Mutating a minibinder against a transcriptional repressor from Bacteroidota

The target, a transcriptional repressor from Bacteroidota (possibly one domain of it): MSRRQTKSQTAILQLLKKEQVALSHDGITAKLEQEIDRVTIYRILNRFVEDGLAHRIVADDGRQYFAICPEECSHDHKAHDHLHFRCVSCDRVECVPGEVEYSLPAGYKVDNHNIILSGNCNDCSGK

The starting minibinder: SMEEEMARVKRGFKRHLRDMKKNFLEHLEKHPETAQEFINLMKEFFKIYYAMLKRRFPEEFAEEIKRMHEELMEELQRILEEYKRRNQ

Backbone model:
Amino acid sequence: MSRRQTKSQTAILQLLKKEQVALSHDGITAKLEQEIDRVTIYRILNRFVEDGLAHRIVADDGRQYFAICPEECSHDHKAHDHLHFRCVSCDRVECVPGEVEYSLPAGYKVDNHNIILSGNCNDCSGK
Amino acid sequence: SMEEEMARVKRGFKRHLRDMKKNFLEHLEKHPETAQEFINLMKEFFKIYYAMLKRRFPEEFAEEIKRMHEELMEELQRILEEYKRRNQ
Repeated sequence: MSRRQTKSQTAILQLLKKEQVALSHDGITAKLEQEIDRVTIYRILNRFVEDGLAHRIVADDGRQYFAICPEECSHDHKAHDHLHFRCVSCDRVECVPGEVEYSLPAGYKVDNHNIILSGNCNDCSGK
Repeated sequence: SMEEEMARVKRGFKRHLRDMKKNFLEHLEKHPETAQEFINLMKEFFKIYYAMLKRRFPEEFAEEIKRMHEELMEELQRILEEYKRRNQ
């Protein structure tokens, strides 16, 4: 494994840990201080997902975002139901605290959920 | 309604495809040696998305989105092949 690849993995992991939002490939490229080509970034992100360090969020328009798994950064280590909110104006994706009420047909049992909401974030609301 | 959701999804996906083409052209300019890998990775991304589309939407809609994606992948491949000819 080359030394340059190891430095790239560290830079991307540190960026994801610093950010409070899920980042797309474009978002990671834009925020990195060092130049890393897009293919290398994608390979590293796939590896992080495969290793359980990050999770992939697929938006309804096909964009994909990546965030650090909460277990490493949370005081609560239980498996959690997650809410993600995508702003359709600025494309920011956040892990948000909150609950969603839903109803299901009889006979369905929910073990967990991972819900993606779309709308306008507070910075884009009212525009 | 399902029709309104499909229309919104399709518009968003069209914008995503335009961004993808822009990103490919930028990548080809700076790192032509991995441009084929860029195309292959975009195909891998789509497989994940396509599986989700089929769960949420009628098959005909998912196939329509798939055709839009395939058309772009073919265009990117042609651009890459043209680039290779000019730089021999």

All structures and binding outcomes described here were predicted by computation, and none was measured.

Round 1. H16F/Y49F changed the binder's His16, which lay against target Gly62 and Arg63, and its Tyr49, which packed on target Val58, Asp60, Asp61 and Gly62 and hydrogen-bonded to the Asp60 backbone. Carrying both mutations, the modelled complex appeared far less stable than that of the parent sequence, here the starting design. No reliable pose emerged. Phenylalanine keeps a ring but lacks polar groups, which may matter at either site.

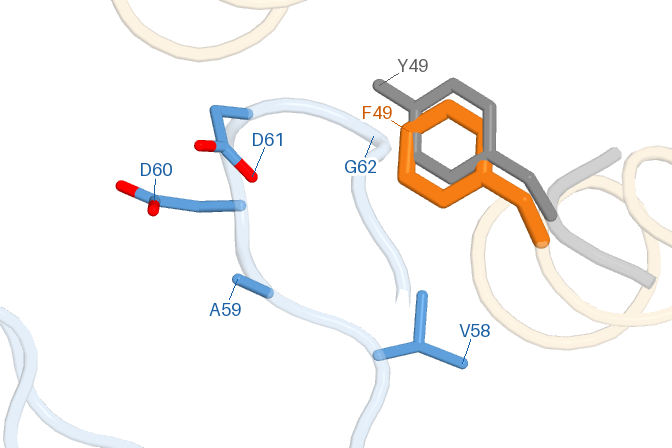
Y49F beside target Val58 and Asp60 to Gly62, with the old side chain gray, the new one orange and target residues blue. The close-ups each come from a single predicted structure, whose polar contacts are dashed; the text goes by what most predictions agree on, which may be fewer bonds.

Round 2. T34R/L41A replaced the binder's Thr34, a loop residue resting on target Val39, and Leu41, which reached target Val39 and Tyr42 from helix 2. Predicted affinity turned out much lower, and the binder's placement was uncertain. Alanine may have left a gap against the target's hydrophobic side chains, or the long, charged arginine may have suited Val39 poorly.

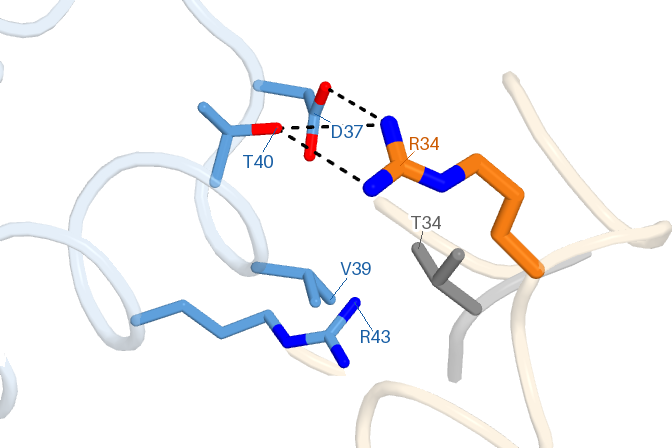
T34R with target Asp37, Val39, Thr40 and Arg43.

Round 3. R8D/F38M altered the binder's Arg8, salt-bridged from helix 1 to target Asp60, and Phe38, which packed on target Arg38 and Val39. By prediction, this variant may well bind far less tightly than the parent sequence. It found no convincing pose. Charge repulsion from Asp60 and the exchange of a flat ring for a flexible chain were both plausible causes.

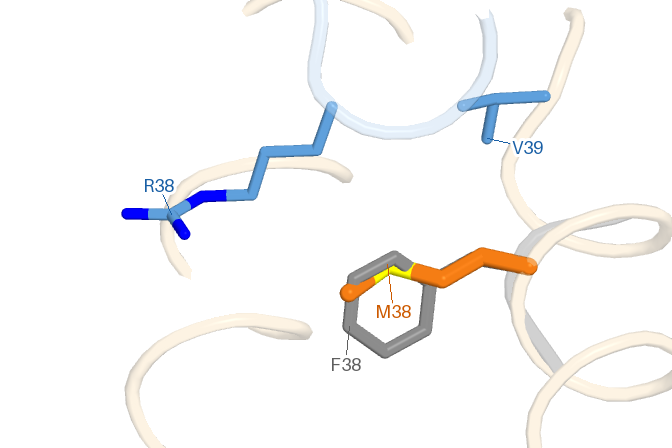
F38M, overlaid on the parent's pose, with target Arg38 and Val39.

Round 4. D19N/E37D/E44A changed three acidic binder residues. Asp19 paired with target Arg63, Glu37 paired with target Arg43 while touching Val39, and Glu44 had no lasting partner. With these mutations, the computed complex looked much less stable and had no well-defined arrangement. Neutralizing one acid and shortening another may have weakened two salt bridges at once.

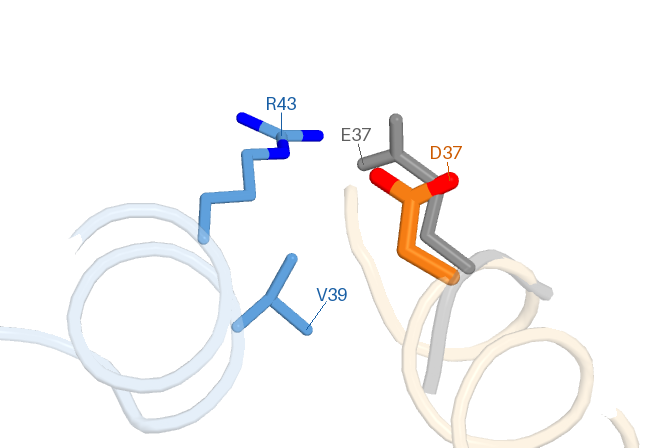
E37D, overlaid on the parent's pose, with target Val39 and Arg43.

Round 5. R15F/K30R/E37Q involved the binder's Arg15, which paired with target Asp91 but sat near the like-charged Arg63 and Arg86; Lys30, which grazed target Glu35; and Glu37, the partner of target Arg43. Expected affinity fell steeply, leaving no dependable pose. Glutamine has the length of glutamate without its charge, so a lost salt bridge was one candidate explanation among the three changes.

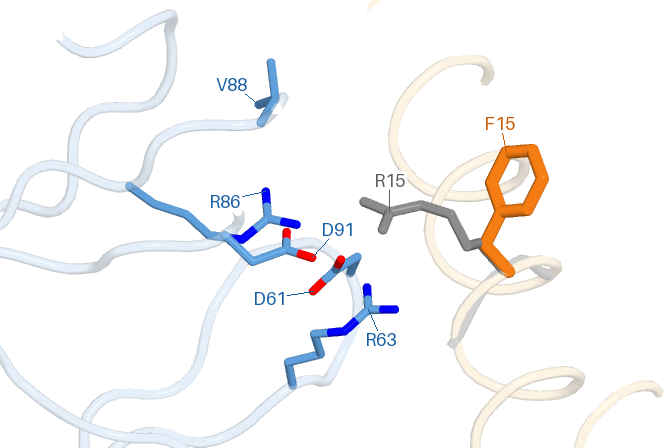
R15F, overlaid on the parent's pose, with target Arg63, Arg86 and Asp91.

Round 6. F13L/E26Q changed two helix 1 residues of the binder: Phe13, in faint contact with target Asp61, and Glu26, salt-bridged to target Arg38. This variant was predicted to bind about as tightly as the parent sequence, which was retained. Leu13 still brushed Asp61, while Gln26 only grazed Arg38. That salt bridge apparently contributed little.

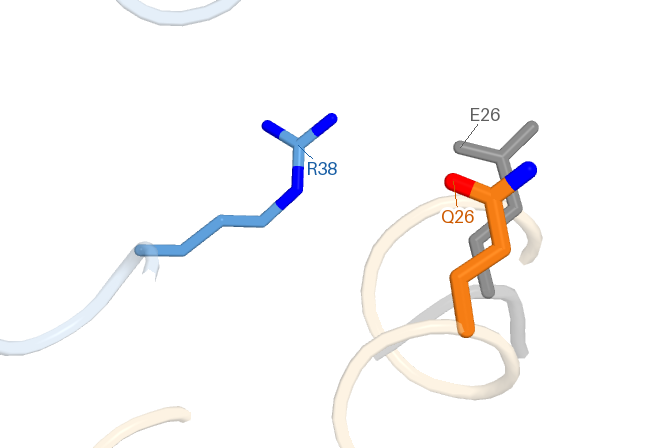
E26Q with target Arg38.

Round 7. D19E/E37V altered the binder's Asp19 and Glu37, the partners of target Arg63 and Arg43 respectively. Carrying this pair, the modelled complex appeared far less stable, and its geometry was unresolved. Valine cannot form a salt bridge, and glutamate's extra carbon may have misplaced the charge at position 19.

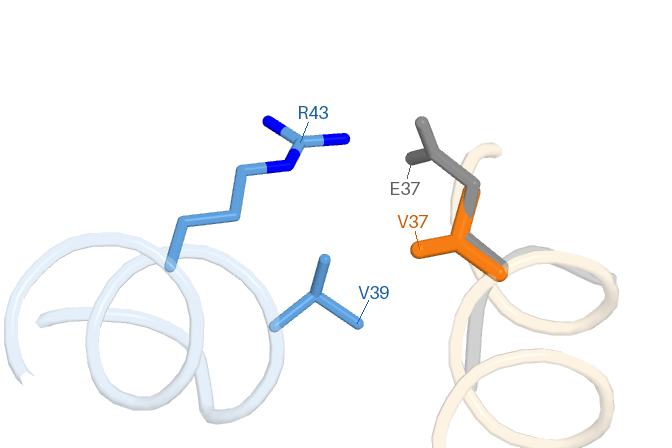
E37V, overlaid on the parent's pose, with target Val39 and Arg43.

Round 8. H27L/L41F replaced the binder's His27, which lay on target Asp37 and Val39, and Leu41, which lay on target Val39 and Tyr42. Computed affinity turned out much lower, with no trustworthy pose. A phenyl ring may have crowded Tyr42, while leucine at position 27 offered nothing polar to Asp37.

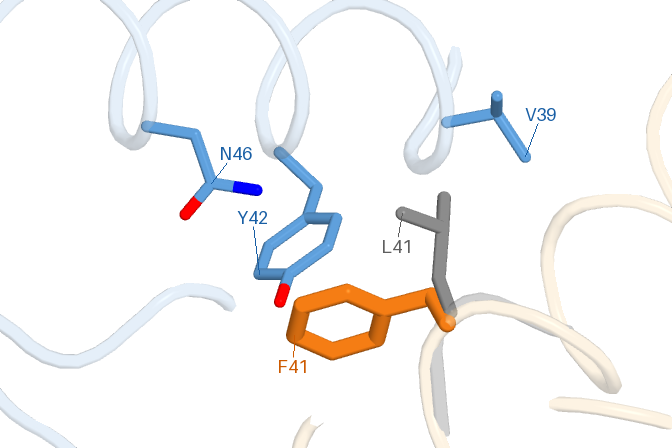
L41F, overlaid on the parent's pose, with target Val39, Tyr42 and Asn46.

Round 9. H31N/L41I changed the binder's His31, a loop residue against target Asp37, and Leu41, against target Val39 and Tyr42. The prediction was that this variant may well bind more tightly, and it became the parent sequence. Asn31 only skimmed Asp37, and Ile41 kept Tyr42 but lost Val39. These thinner contacts did not explain the gain, although isoleucine preserved a size and hydrophobicity that alanine and phenylalanine had not matched.

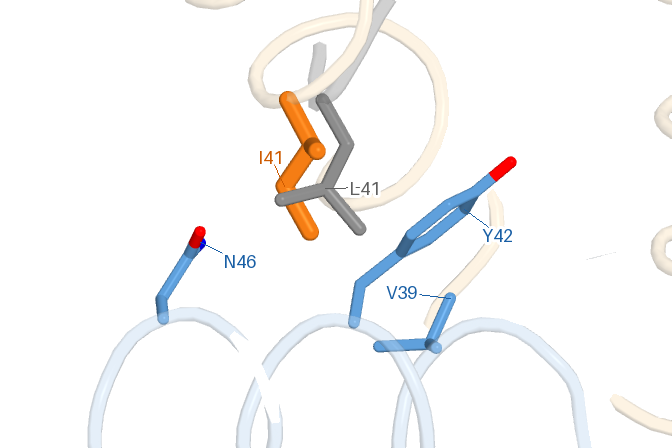
L41I with target Val39, Tyr42 and Asn46.

Round 10. R8G/E37M altered the binder's Arg8 and Glu37, salt-bridged to target Asp60 and Arg43 respectively. With both mutations, the predicted complex looked much less stable and lacked a settled pose. Neither replacement could form an ion pair, and glycine may also have loosened helix 1.

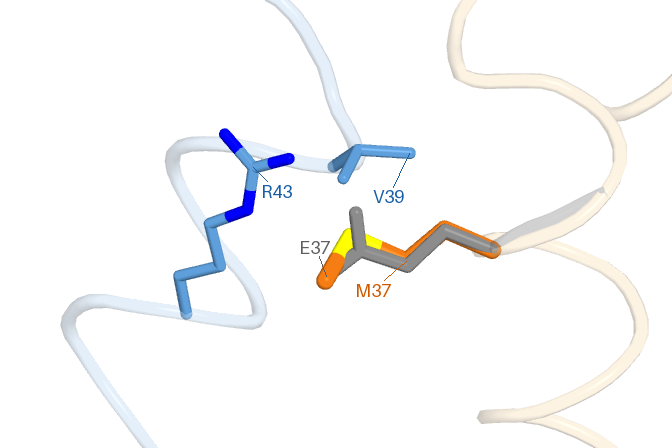
E37M, overlaid on the parent's pose, with target Val39 and Arg43.

Round 11. V9I/M52Q replaced the binder's Val9, which touched target Asp60 from helix 1, and Met52, which touched target Val58 from helix 2. Predicted affinity turned out higher, and both mutations entered the parent sequence. Ile9 and Gln52 kept the same partners. A slightly larger side chain at position 9, or a polar one at 52, may have fitted better, but the contacts did not settle this.

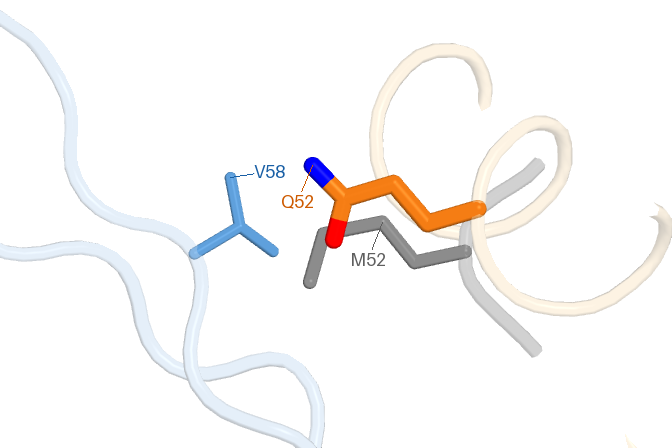
M52Q with target Val58.

Round 12. H16R/K30R changed the binder's His16, against target Gly62 and Arg63, and Lys30, at the fringe of target Glu35. This variant was expected to bind far less tightly than the parent sequence, and it could not be placed reliably. Arginine at position 16 may have repelled Arg63, though K30R, never tested alone, could not be excluded.

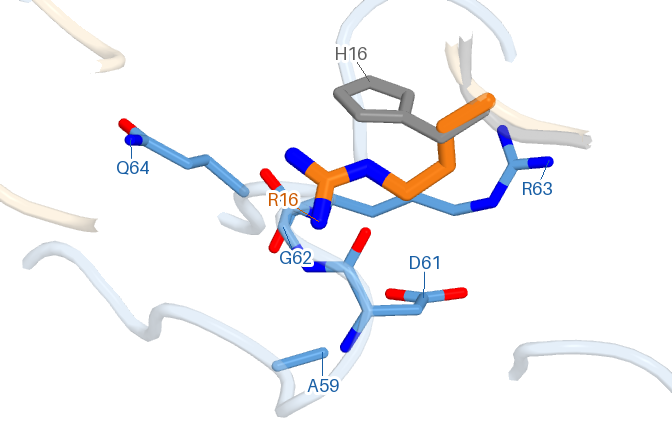
H16R, overlaid on the parent's pose, with target Asp61, Gly62 and Arg63.

Round 13. F13L/E26R revisited the binder's Phe13, just touching target Asp61, and Glu26, paired with target Arg38. Carrying these mutations, the modelled complex appeared far less stable. Leu13 still grazed Asp61, but Arg26 held no lasting contact. Since F13L had been tolerated in round 6, the likelier cause was the positive charge now facing Arg38.

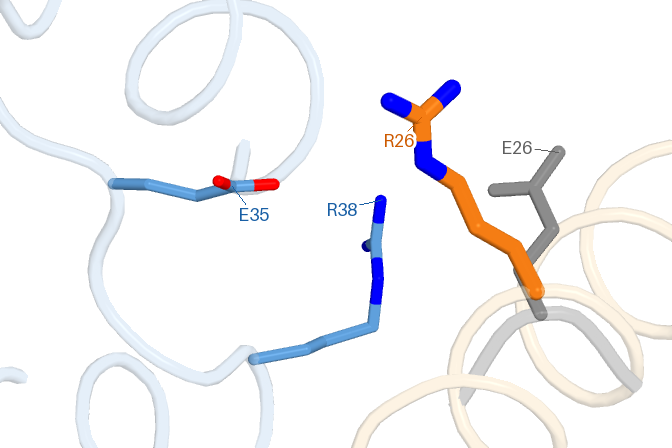
E26R with target Glu35 and Arg38.

Round 14. E26S/I41Y/Y49R changed the binder's Glu26, paired with target Arg38; Ile41, against target Tyr42; and Tyr49, against target Val58 and the Asp60 to Gly62 loop. Computed affinity dropped sharply, and no credible pose remained. A ring at position 41 may again have been too bulky, and arginine may have been a poor substitute for Tyr49 despite the nearby acids.

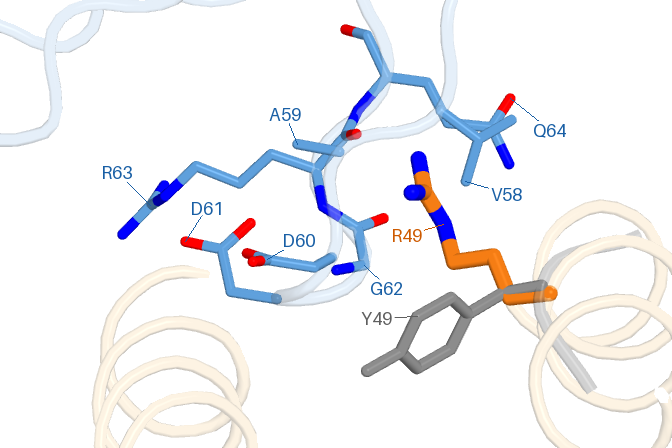
Y49R, overlaid on the parent's pose, with target Val58 to Gln64.

Round 15. R8Q/E26Y replaced the binder's Arg8 and Glu26, salt-bridged to target Asp60 and Arg38 respectively. By prediction, this variant may well bind about as tightly as the parent sequence, which stayed in place. Neither new residue kept a steady contact, but the binder's Arg56 now paired with target Asp60, perhaps compensating. Neither original bridge seemed essential, so losing the Arg8 bridge was unlikely by itself to explain rounds 3 and 10.

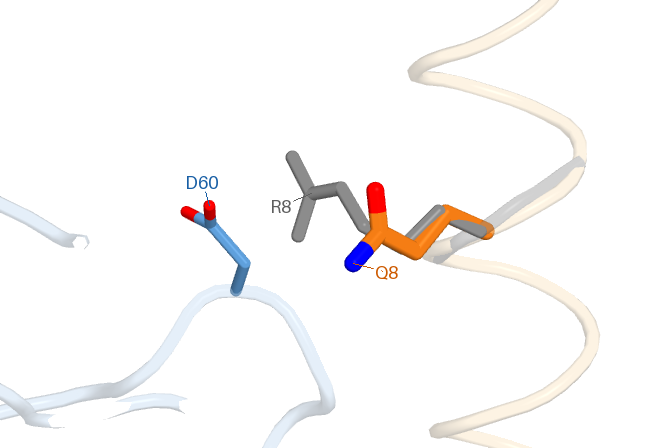
R8Q with target Asp60.

Round 16. R8S/F13S altered the binder's Arg8, paired with target Asp60, and Phe13, which brushed target Asp61. With two serines, the computed complex looked much less stable and had no clear pose. Both positions had tolerated other residues, so target contacts explained little. Small, polar serines may instead have weakened helix 1 or its packing within the binder.

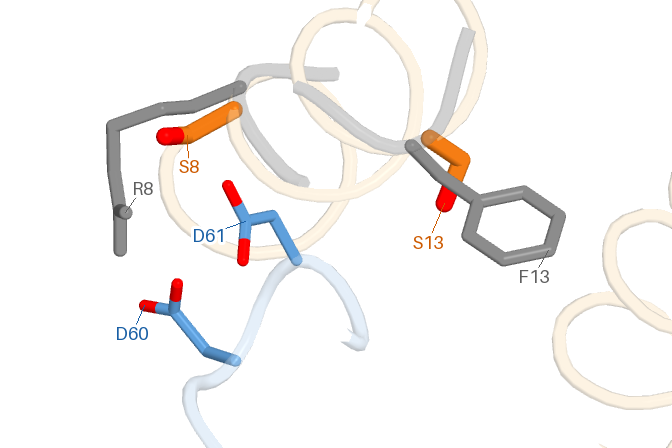
R8S/F13S, overlaid on the parent's pose, with target Asp60 and Asp61.

Round 17. F38W/Y49V changed two helix 2 aromatics of the binder: Phe38, by then against target Arg38, Val39 and Tyr42, and Tyr49, against target Val58 and the Asp60 loop. Predicted affinity turned out far lower, with the binding mode undetermined. Tryptophan may have been too large, while valine had neither tyrosine's reach nor its hydroxyl.

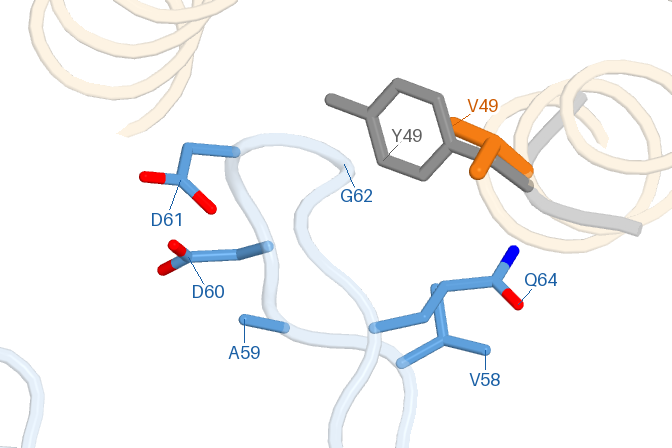
Y49V, overlaid on the parent's pose, with target Val58 to Gly62.

Round 18. R15Y/H27Y/F45N replaced the binder's Arg15, by then only skimming target Arg63; His27, against target Asp37 and Val39; and Phe45, which packed on target Tyr42 and Gln64, with a backbone hydrogen bond to the latter. This variant was predicted to bind more tightly and became the parent sequence. Tyr27 hydrogen-bonded to Asp37 and packed on target Asp37, Arg38 and Val39. Tyr15 still only grazed Arg63, Asn45 kept just the Gln64 packing, and binder Thr34 left Val39. The richer contacts of Tyr27 or the removal of positive charge near Arg63 may have helped, but no mutation was isolated.

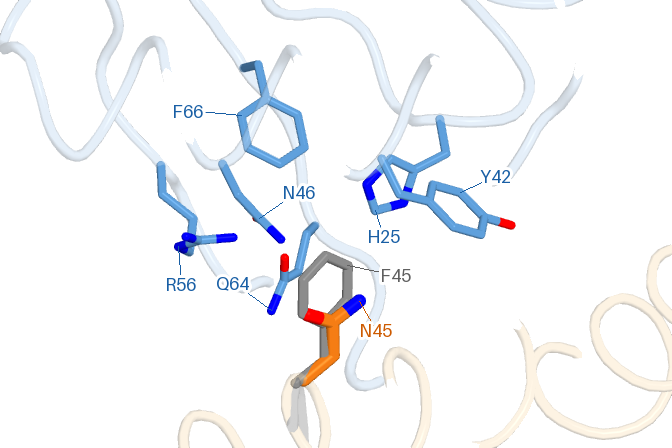
F45N with target His25, Tyr42, Arg56 and Gln64.

Round 19. F13M/M42R changed the binder's Phe13, at the edge of target Asp61, and Met42, which packed on target Tyr42. Carrying the pair, the modelled complex appeared far less stable, without a reliable pose. Position 13 had accepted another aliphatic residue, so a charge introduced into the hydrophobic contact at position 42 was the more plausible cause.

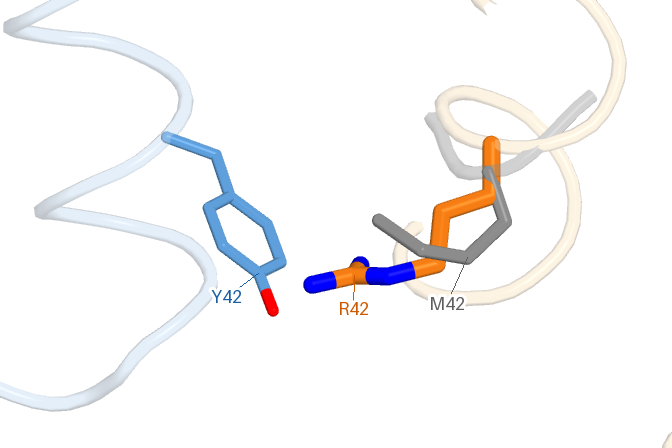
M42R, overlaid on the parent's pose, with target Tyr42.

The best design came from round 18 and combined V9I/R15Y/H27Y/H31N/L41I/F45N/M52Q. It was predicted to bind far better than the starting minibinder, through a confidently modelled interface.

Its sequence: SMEEEMARIKRGFKYHLRDMKKNFLEYLEKNPETAQEFINIMKENFKIYYAQLKRRFPEEFAEEIKRMHEELMEELQRILEEYKRRNQ

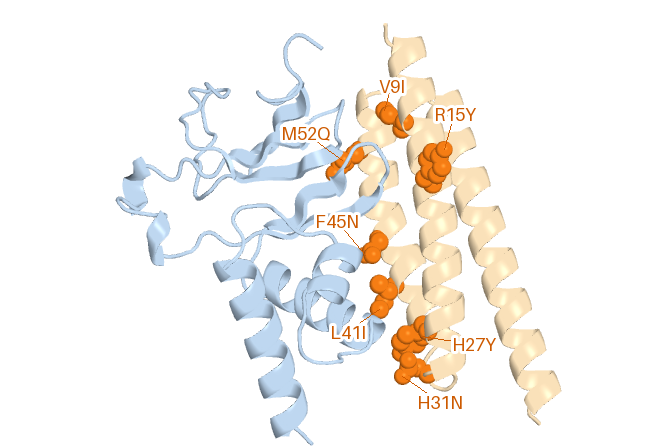
The final complex, with the target pale blue, the binder pale orange and the side chains that differ from the start as orange spheres.

Because mutations always came in groups, the preferences at single positions remain inferences. Around the target's Arg38, Val39 and Tyr42, the predictions favored closely sized hydrophobic side chains on the binder: Phe38, Ile41 and Met42. Next to these, binder Tyr27 combined ring packing with a hydrogen bond to target Asp37, and Asn23 hydrogen-bonded to target Asp26 and Arg38.

Along the target's Val58 to Gly62 stretch, the predictions favored side chains that both packed and hydrogen-bonded to the backbone. In the final model, binder Tyr49 bonded to Asp60, His16 to Asp61 and Gln52 to Val58. They also favored keeping binder Asp19 and Glu37 opposite target Arg63 and Arg43, since every variant that changed either fared much worse. The salt bridges from binder positions 8 and 26 appeared dispensable, and target Asp60 ended up paired with binder Arg56.

The predictions disfavored new positive charge at binder positions 16, 26 and 42, alanine or an aromatic ring at 41, very small or acidic residues at 8, and each replacement tried for Phe38 or Tyr49.